# Side-chain changes in a minibinder against a DUF2384 protein

The site on this target, a DUF2384 domain-containing protein from Planctomycetia, posed a mixed chemical problem. Aromatic and aliphatic side chains lay among charged residues and proline-bearing loops, so a binder had to cover nonpolar surface while accommodating nearby polar groups.

Target sequence: MATKTMTKARSVKPKRSAHPALRPAPAGVPVRELRDNLGLNRKLFSRLTGYSERAVADWEAGKELSDSTRQRLTEIQRLQIALARVMRADFVGNWLQTPNPAFEGFKPIEIVERGEIDRLWRMIHRLEAGLPG

Starting 72-residue binder: DFSKEEIKELKKLFDELLKRLFGKYKDWYKPDVLEKIKERVVEIIENLPDRNFSEDELEKLIRLFFGGKDEQ

Predicted structure:
Amino acid sequence: MATKTMTKARSVKPKRSAHPALRPAPAGVPVRELRDNLGLNRKLFSRLTGYSERAVADWEAGKELSDSTRQRLTEIQRLQIALARVMRADFVGNWLQTPNPAFEGFKPIEIVERGEIDRLWRMIHRLEAGLPG
Amino acid sequence: DFSKEEIKELKKLFDELLKRLFGKYKDWYKPDVLEKIKERVVEIIENLPDRNFSEDELEKLIRLFFGGKDEQ
């Protein structure tokens, strides 16, 4: 949210329903940076996250995130970081879009769209632990 | 313990089977992650009672790491 050049997020008097967080928003990953780290264009990021392309565009242009949206995108960021621990970071987007025998020939992004993201987590855990199964 | 030559051959077979199963795996996974898994596979096979294994058994082991499903 806050970049090294910006304090707009700090001057907040929003009319949101959210209670003021006691902790200021961390220097969290801006939406554009998360999308870039995943190697996805806006259309594919919209598919991965379940948000519309317009919503993504608005956030990338500086619109503030709701608390629920921030929580959701933080979950996606955690997935991106975890994938980057086992994969080459610049190939995560390609991996997400490539049909994969581990997923019955579906693309991993399609598995997330189906609500089965825990299958990706299980694969990541196996690769990190060095344990089969 | 396997000899250095046996380990080299086993890792070569691992790479061949992984490529057959997943195609572009070298583009996706980090080399150090792949090497860690290969060394773990060597350890698993070295600890088998007879140290006997087949390509089918190695493929099954690869699927447990990367593919997740081995139930029928």

All structures and outcomes here were computed, and no affinity was measured. Each design was made from the running best and compared with it. Residues numbered 84 and above belong to the target, and all others named here belong to the binder.

## 1. F22M/K30A/F66L

F22M/K30A/F66L seemed to diminish predicted affinity sharply. Binder F22 had rested on target P101, F66 on L127, and K30 along R85 to R88, with a hydrogen bond to the A84 backbone. The variant could not be placed reliably. Trimming three contacts at once probably cost too much, but no single change could be blamed.

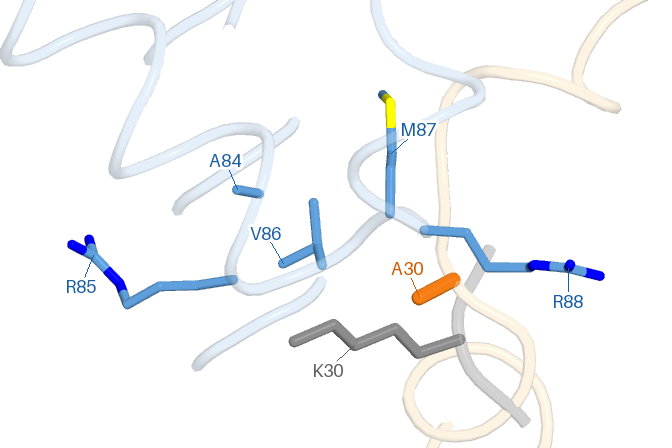
K30A overlaid on the earlier pose near target A84 to R88, with the old side chain gray, the new one orange and target residues blue. These views use one predicted model apiece and draw its polar contacts as dashes; some don't hold up in repeat predictions, and the text doesn't count them.

## 2. F65Y

The modelled effect of F65Y on target engagement was a large reduction. F65, in helix 4, had lain against target G130, L131 and P132. Tyrosine added only a hydroxyl, yet no dependable pose emerged. That polar tip may have been hard to accommodate there.

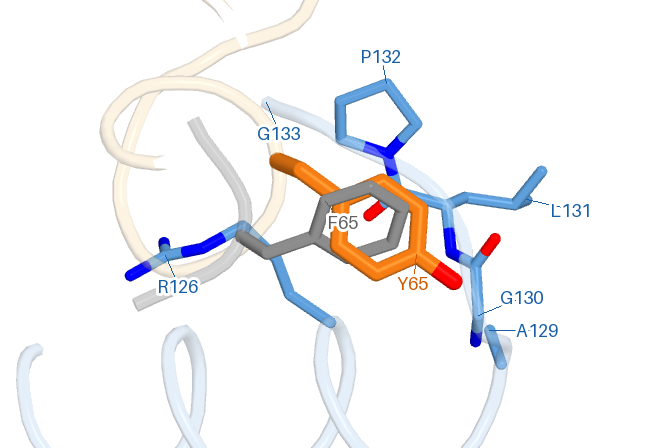
F65Y superposed on the earlier pose beside target R126 and A129 to G133.

## 3. I37P

For I37P, the computed verdict was a heavy loss. I37 had touched target L127 from within helix 3, and the variant's position was uncertain. Proline lacks a backbone NH, so it probably disturbed the helix as well as that nonpolar contact.

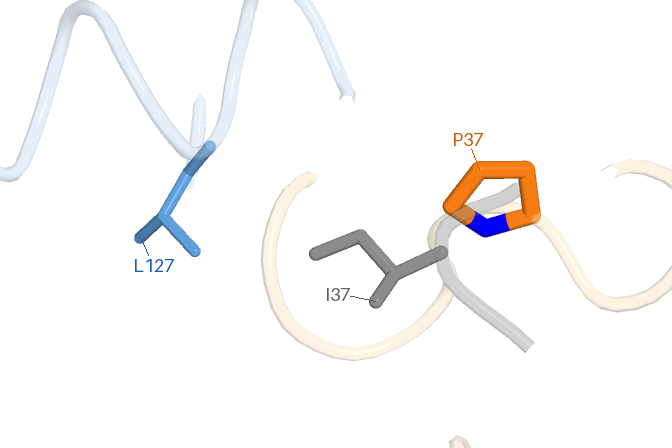
I37P laid onto the earlier pose next to target L127.

## 4. K30Y

K30Y appeared to enhance predicted affinity greatly and became the running best. In this binder loop, tyrosine kept lysine's packing along target R85 to R88 and its hydrogen bonds to the A84 and V86 backbones, and added one to the M87 backbone. Elsewhere, binder L21 reached P101, F22 reached A102, and Y29 bonded to W95. The broad, rigid ring plausibly seated the loop better than a flexible, charged chain near two target arginines.

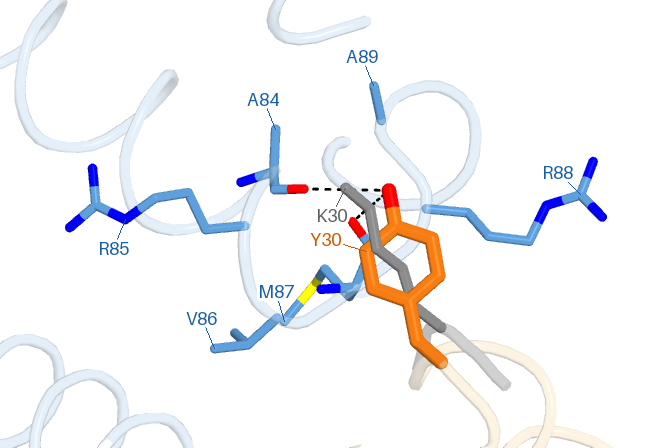
K30Y with target A84 to A89.

## 5. L21K

Modelled engagement fell steeply with L21K. Leucine in helix 1 had packed against target P101, which lysine only grazed. Binder Y25 and Y29 found new contacts, but F22 left A102, and L64 and F65 stopped packing on R126. A charge beside the proline may have unsettled the wider interface.

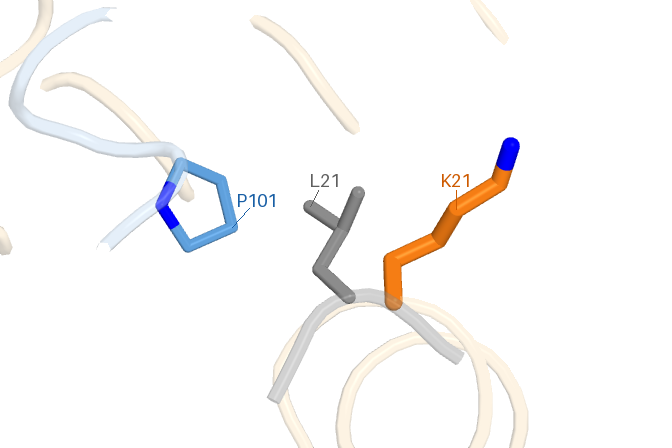
L21K beside target P101.

## 6. K69D

K69D drew a computed verdict of a large loss. In the binder's tail, K69 had formed a salt bridge with target E104 and a backbone hydrogen bond to R126. Aspartate gave up both and paired with R122, while binder L21 and V33 lost contacts. The short side chain may have pulled the tail into a poorer position, since a new salt bridge did not compensate.

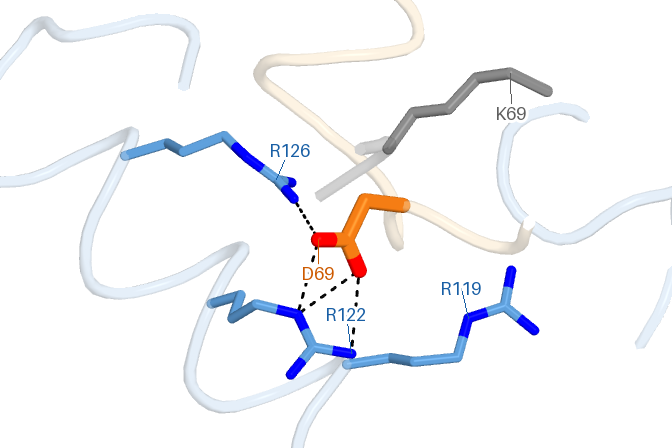
K69D near target R119, R122 and R126, with the old binder overlaid on the new pose.

## 7. F22K

F22K seemed to weaken predicted binding severely. The helix 1 phenylalanine had covered target N100, P101 and A102, and with lysine no trustworthy complex was found. This uncharged stretch offered the amine no obvious partner and presumably favored a nonpolar ring.

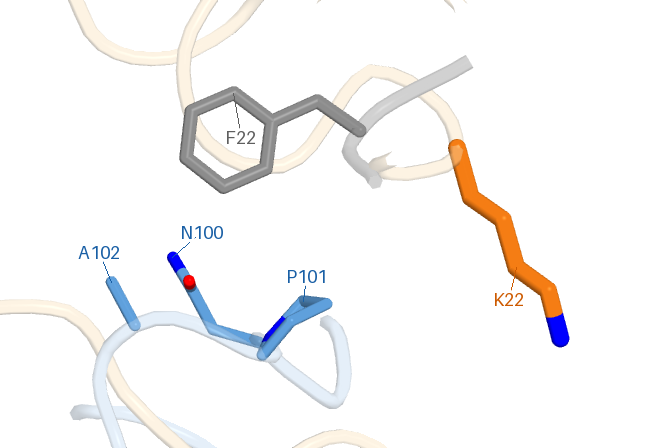
F22K superposed on the earlier pose by target N100, P101 and A102.

## 8. F22Y/F65Q/K69H

With F22Y/F65Q/K69H, modelled engagement was much reduced. Y22 kept target N100 and P101 but lost A102. Q65 merely brushed R126 and L127, where phenylalanine had packed against R126 and P132. H69 exchanged the E104 and R126 interactions for a hydrogen bond to R119. Losing the ring at 65 was a plausible cause, though it was not isolated.

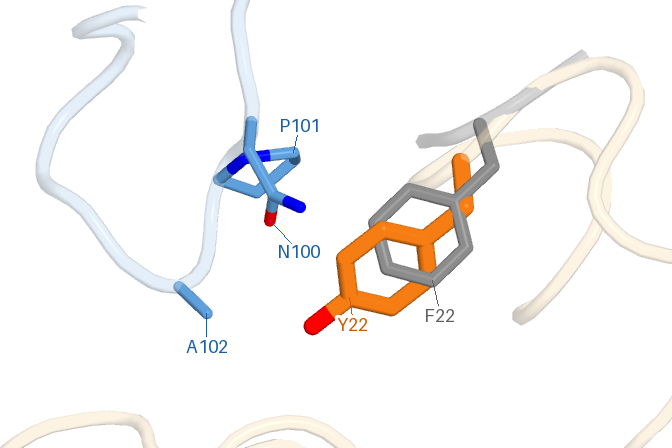
F22Y with target N100, P101 and A102.

## 9. W28H

The computed verdict on W28H was a large loss. From helix 2, tryptophan had spanned target F91, W95 and T98 and hydrogen-bonded to N94. Histidine kept only F91 and the backbone bond to R88, and binder K69 also lost its partners. The smaller, more polar ring apparently could not cover this aromatic patch.

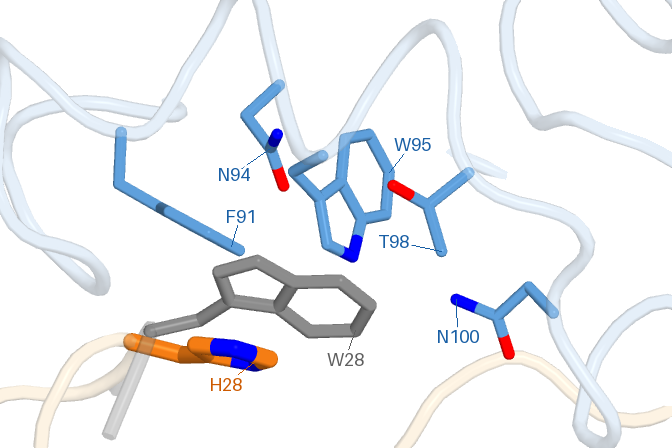
W28H among target F91, N94, W95, T98 and N100.

## 10. W28L

W28L also appeared to diminish predicted affinity greatly. No reliable pose replaced tryptophan's contacts with target F91, N94, W95 and T98. Together with the histidine result, this suggested that neither aromatic nor nonpolar character sufficed without the indole's breadth.

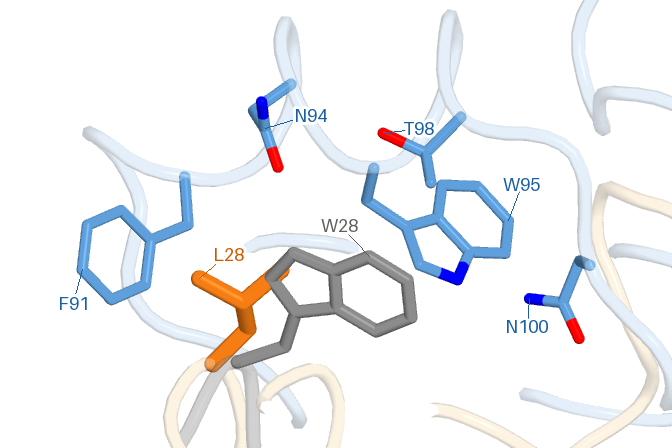
W28L laid onto the earlier pose near target F91, N94, W95 and T98.

## 11. R63L

R63L improved modelled engagement and was carried forward. Arginine in helix 4 had hydrogen-bonded to the backbone of target P101, whereas leucine packed against P101 and A102. Binder V33 and K36 also picked up contacts with V86 and E128. Covering the proline and alanine was probably worth more than a hydrogen bond from a flexible side chain.

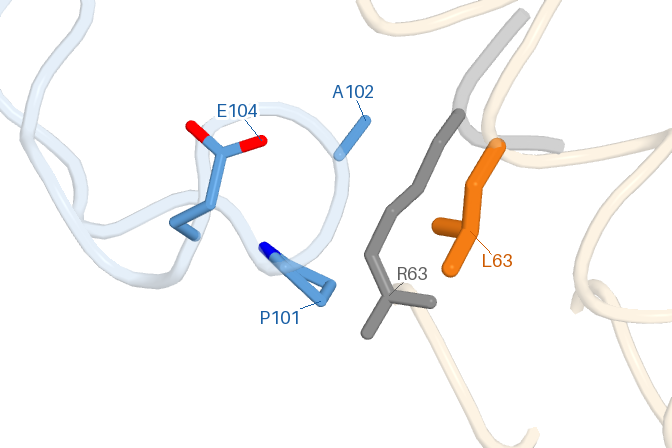
R63L beside target P101, A102 and E104.

## 12. F66G

For F66G, the prediction was a heavy loss. Glycine removed the ring that had met target L127, and the binder could no longer be positioned with confidence. It likely left a gap and may also have loosened the end of helix 4.

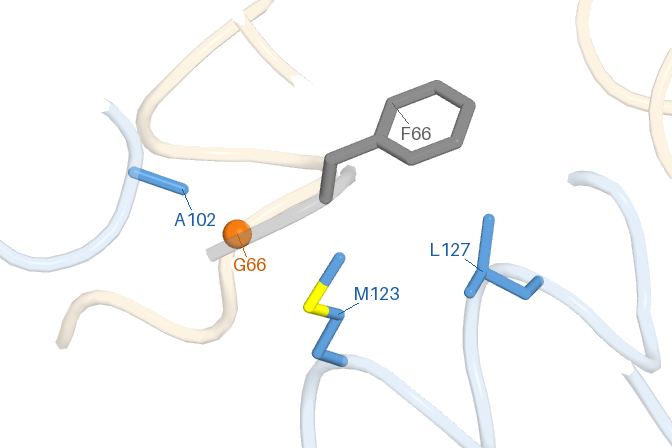
F66G with target A102, M123 and L127.

## 13. R40L

R40L seemed to lower predicted affinity. From helix 3, arginine had packed on target G130 and hydrogen-bonded to its backbone, while leucine scarcely reached it. Binder K36 lost its packing on E128, and F65 lost G130 and P132. Unlike position 63, this one appeared to need a long hydrogen-bond donor.

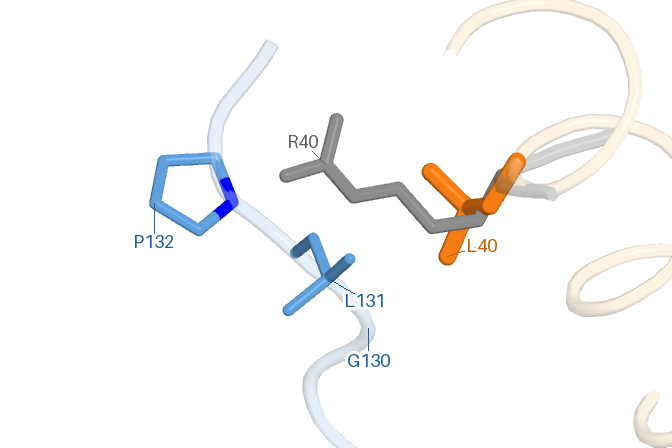
R40L near target G130, L131 and P132.

## 14. L63I/L64P/F65M

Modelled engagement declined with L63I/L64P/F65M. I63 kept target A102 but not P101. P64 retained the backbone bond to R126 without the packing, and M65 made only glancing contacts in place of phenylalanine's spread over R126 and G130 to P132. Binder K36 and R40 lost contacts too. All three changes thinned helix 4's packing, so their shares could not be separated.

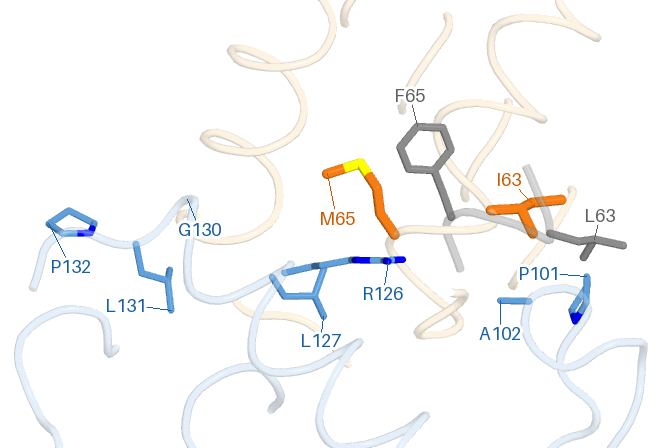
F65M and L63I with target P101, A102, R126, L127 and G130 to P132.

## 15. K36S/F65Y/G67L

The computed verdict on K36S/F65Y/G67L was a large loss. Serine gave up lysine's hydrogen bonds to the target L127 and E128 backbones. Y65 bonded to the G130 backbone but left R126. L67 touched A102, and its backbone bond moved from R119 to R126, which binder L64 released. Tyrosine had already fared badly alone at 65, but the other changes may have contributed.

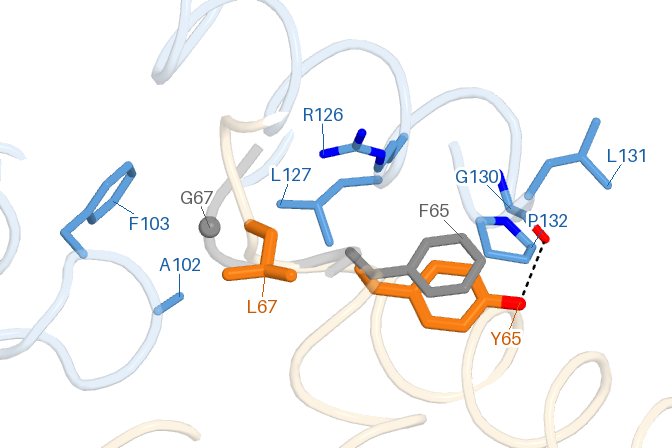
F65Y and G67L with target A102, F103, R126, L127 and G130 to P132.

## 16. K69E

K69E appeared to leave predicted affinity about intact, and lysine was retained. The salt bridge with target E104 became a pairing of like charges, but the backbone bond to R126 survived, and binder Y25 and D27 gained hydrogen bonds to P99 and R88. The salt bridge therefore looked dispensable. The earlier aspartate result more likely reflected a displaced tail than negative charge itself.

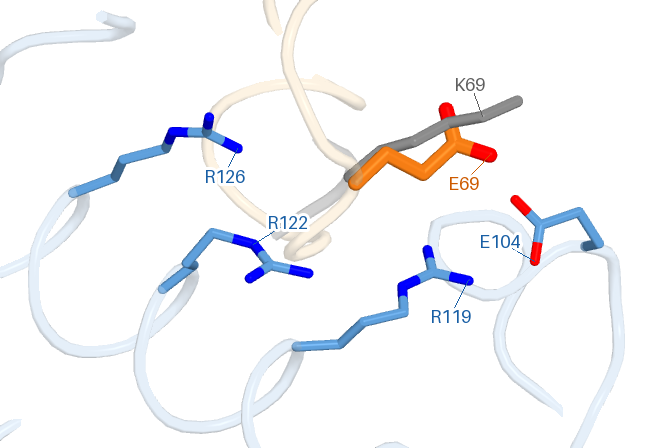
K69E near target E104, R119, R122 and R126.

## 17. F22H/L64R/K69Q

F22H/L64R/K69Q reduced modelled engagement. H22 traded packing on target P101 and A102 for a hydrogen bond to N100. R64 stopped packing on R126 but reached P132 and bonded to its backbone, while Q69 hydrogen-bonded to E104. Both kept their backbone bonds to R126. Binder V33 and K36 lost packing as well. The new polar contacts seemingly did not repay the lost cover, though no change was isolated.

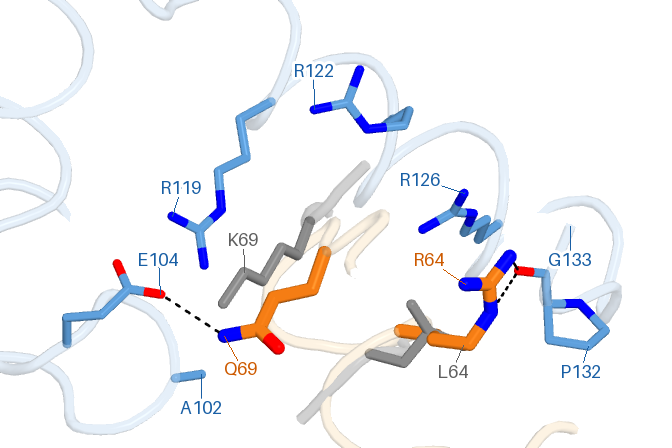
K69Q and L64R with target A102, E104, R119, R122, R126, P132 and G133.

## 18. D27Q/W28L/R40W

For D27Q/W28L/R40W, the computed verdict was a steep loss. Q27 reached target F91, where aspartate had only skimmed R88. L28 touched M87, F91 and W95 but lost N94 and T98, and W40 had no stable contact in place of arginine's bond to G130. The result agreed with the single changes at 28 and 40, and left Q27's value unknown.

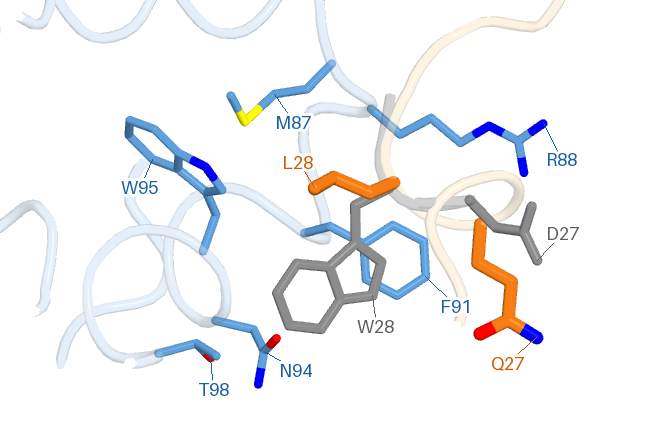
W28L and D27Q with target M87, R88, F91, N94, W95 and T98.

## 19. Y25Q/Y29F/L64Y

Y25Q/Y29F/L64Y seemed to enhance predicted affinity and became the running best. Q25 kept target T98 and added a hydrogen bond to the P99 backbone. F29 gave up tyrosine's bond to W95 but packed against W95 and M123 as well as M87 and L127, a nonpolar setting suited to phenylalanine. Y64 kept leucine's R126 contacts, extended onto P132, and added hydrogen bonds to R126 and the P132 backbone.

In the binder's tail, G68 bonded to R126 and D70 formed a salt bridge with it, while L21, F22 and V33 each lost a contact. The gain belonged to the three changes together.

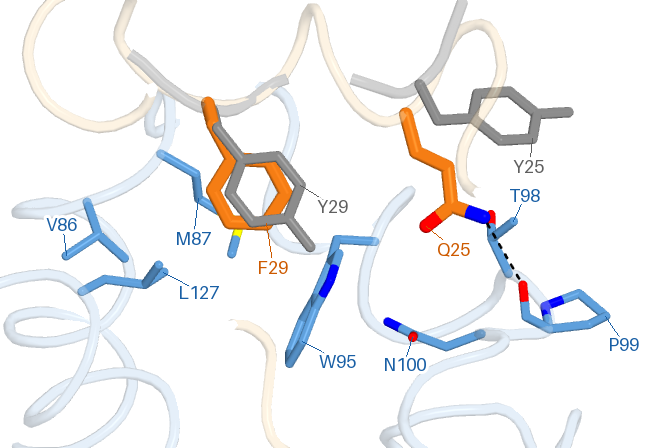
Y29F and Y25Q with target V86, M87, W95, T98 to N100 and L127.

## The best design and what the target favors

The best design overall carried Y25Q/Y29F/K30Y/R63L/L64Y. It was predicted to bind far better than the start, with a confidently modelled interface.

Final sequence: DFSKEEIKELKKLFDELLKRLFGKQKDWFYPDVLEKIKERVVEIIENLPDRNFSEDELEKLILYFFGGKDEQ

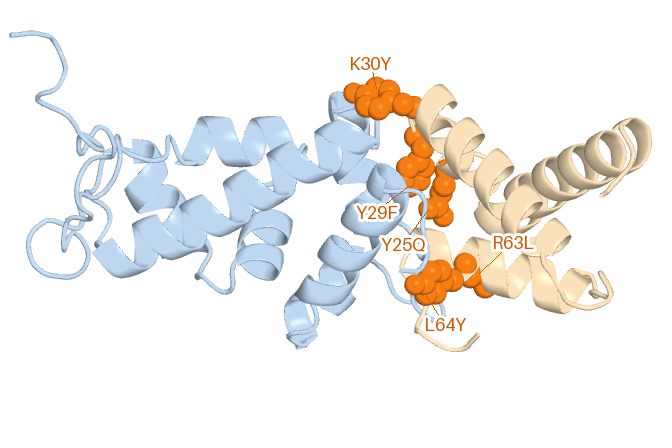
The whole final complex, with the target pale blue, the binder pale orange and side chains differing from the start as orange spheres.

The predictions favored an interface built on aromatic side chains. Binder position 28 needed tryptophan's breadth over target F91, N94, W95 and T98, and tyrosine at 30 along A84 to R88 gave the largest gain. Phenylalanine was preferred at 22 against P101, at 65 against R126 to L131, and at 66 against L127, which binder V33 and I37 also covered. Leucine at 63 suited P101 and A102. Q25, F29 and Y64 were supported only as a set.

The favored polar contacts mostly involved backbone atoms. Binder R40 reached target G130, K36 reached L127 and E128, and helix 4 and the tail bonded to R126. The salt bridge to E104 appeared optional.

The predictions argued against lysine at 21 or 22, smaller residues at 28, proline at 37, leucine at 40, a hydroxyl on the ring at 65, glycine at 66 and aspartate at 69. Added hydrogen bonds or salt bridges generally did not rescue designs that gave up packing.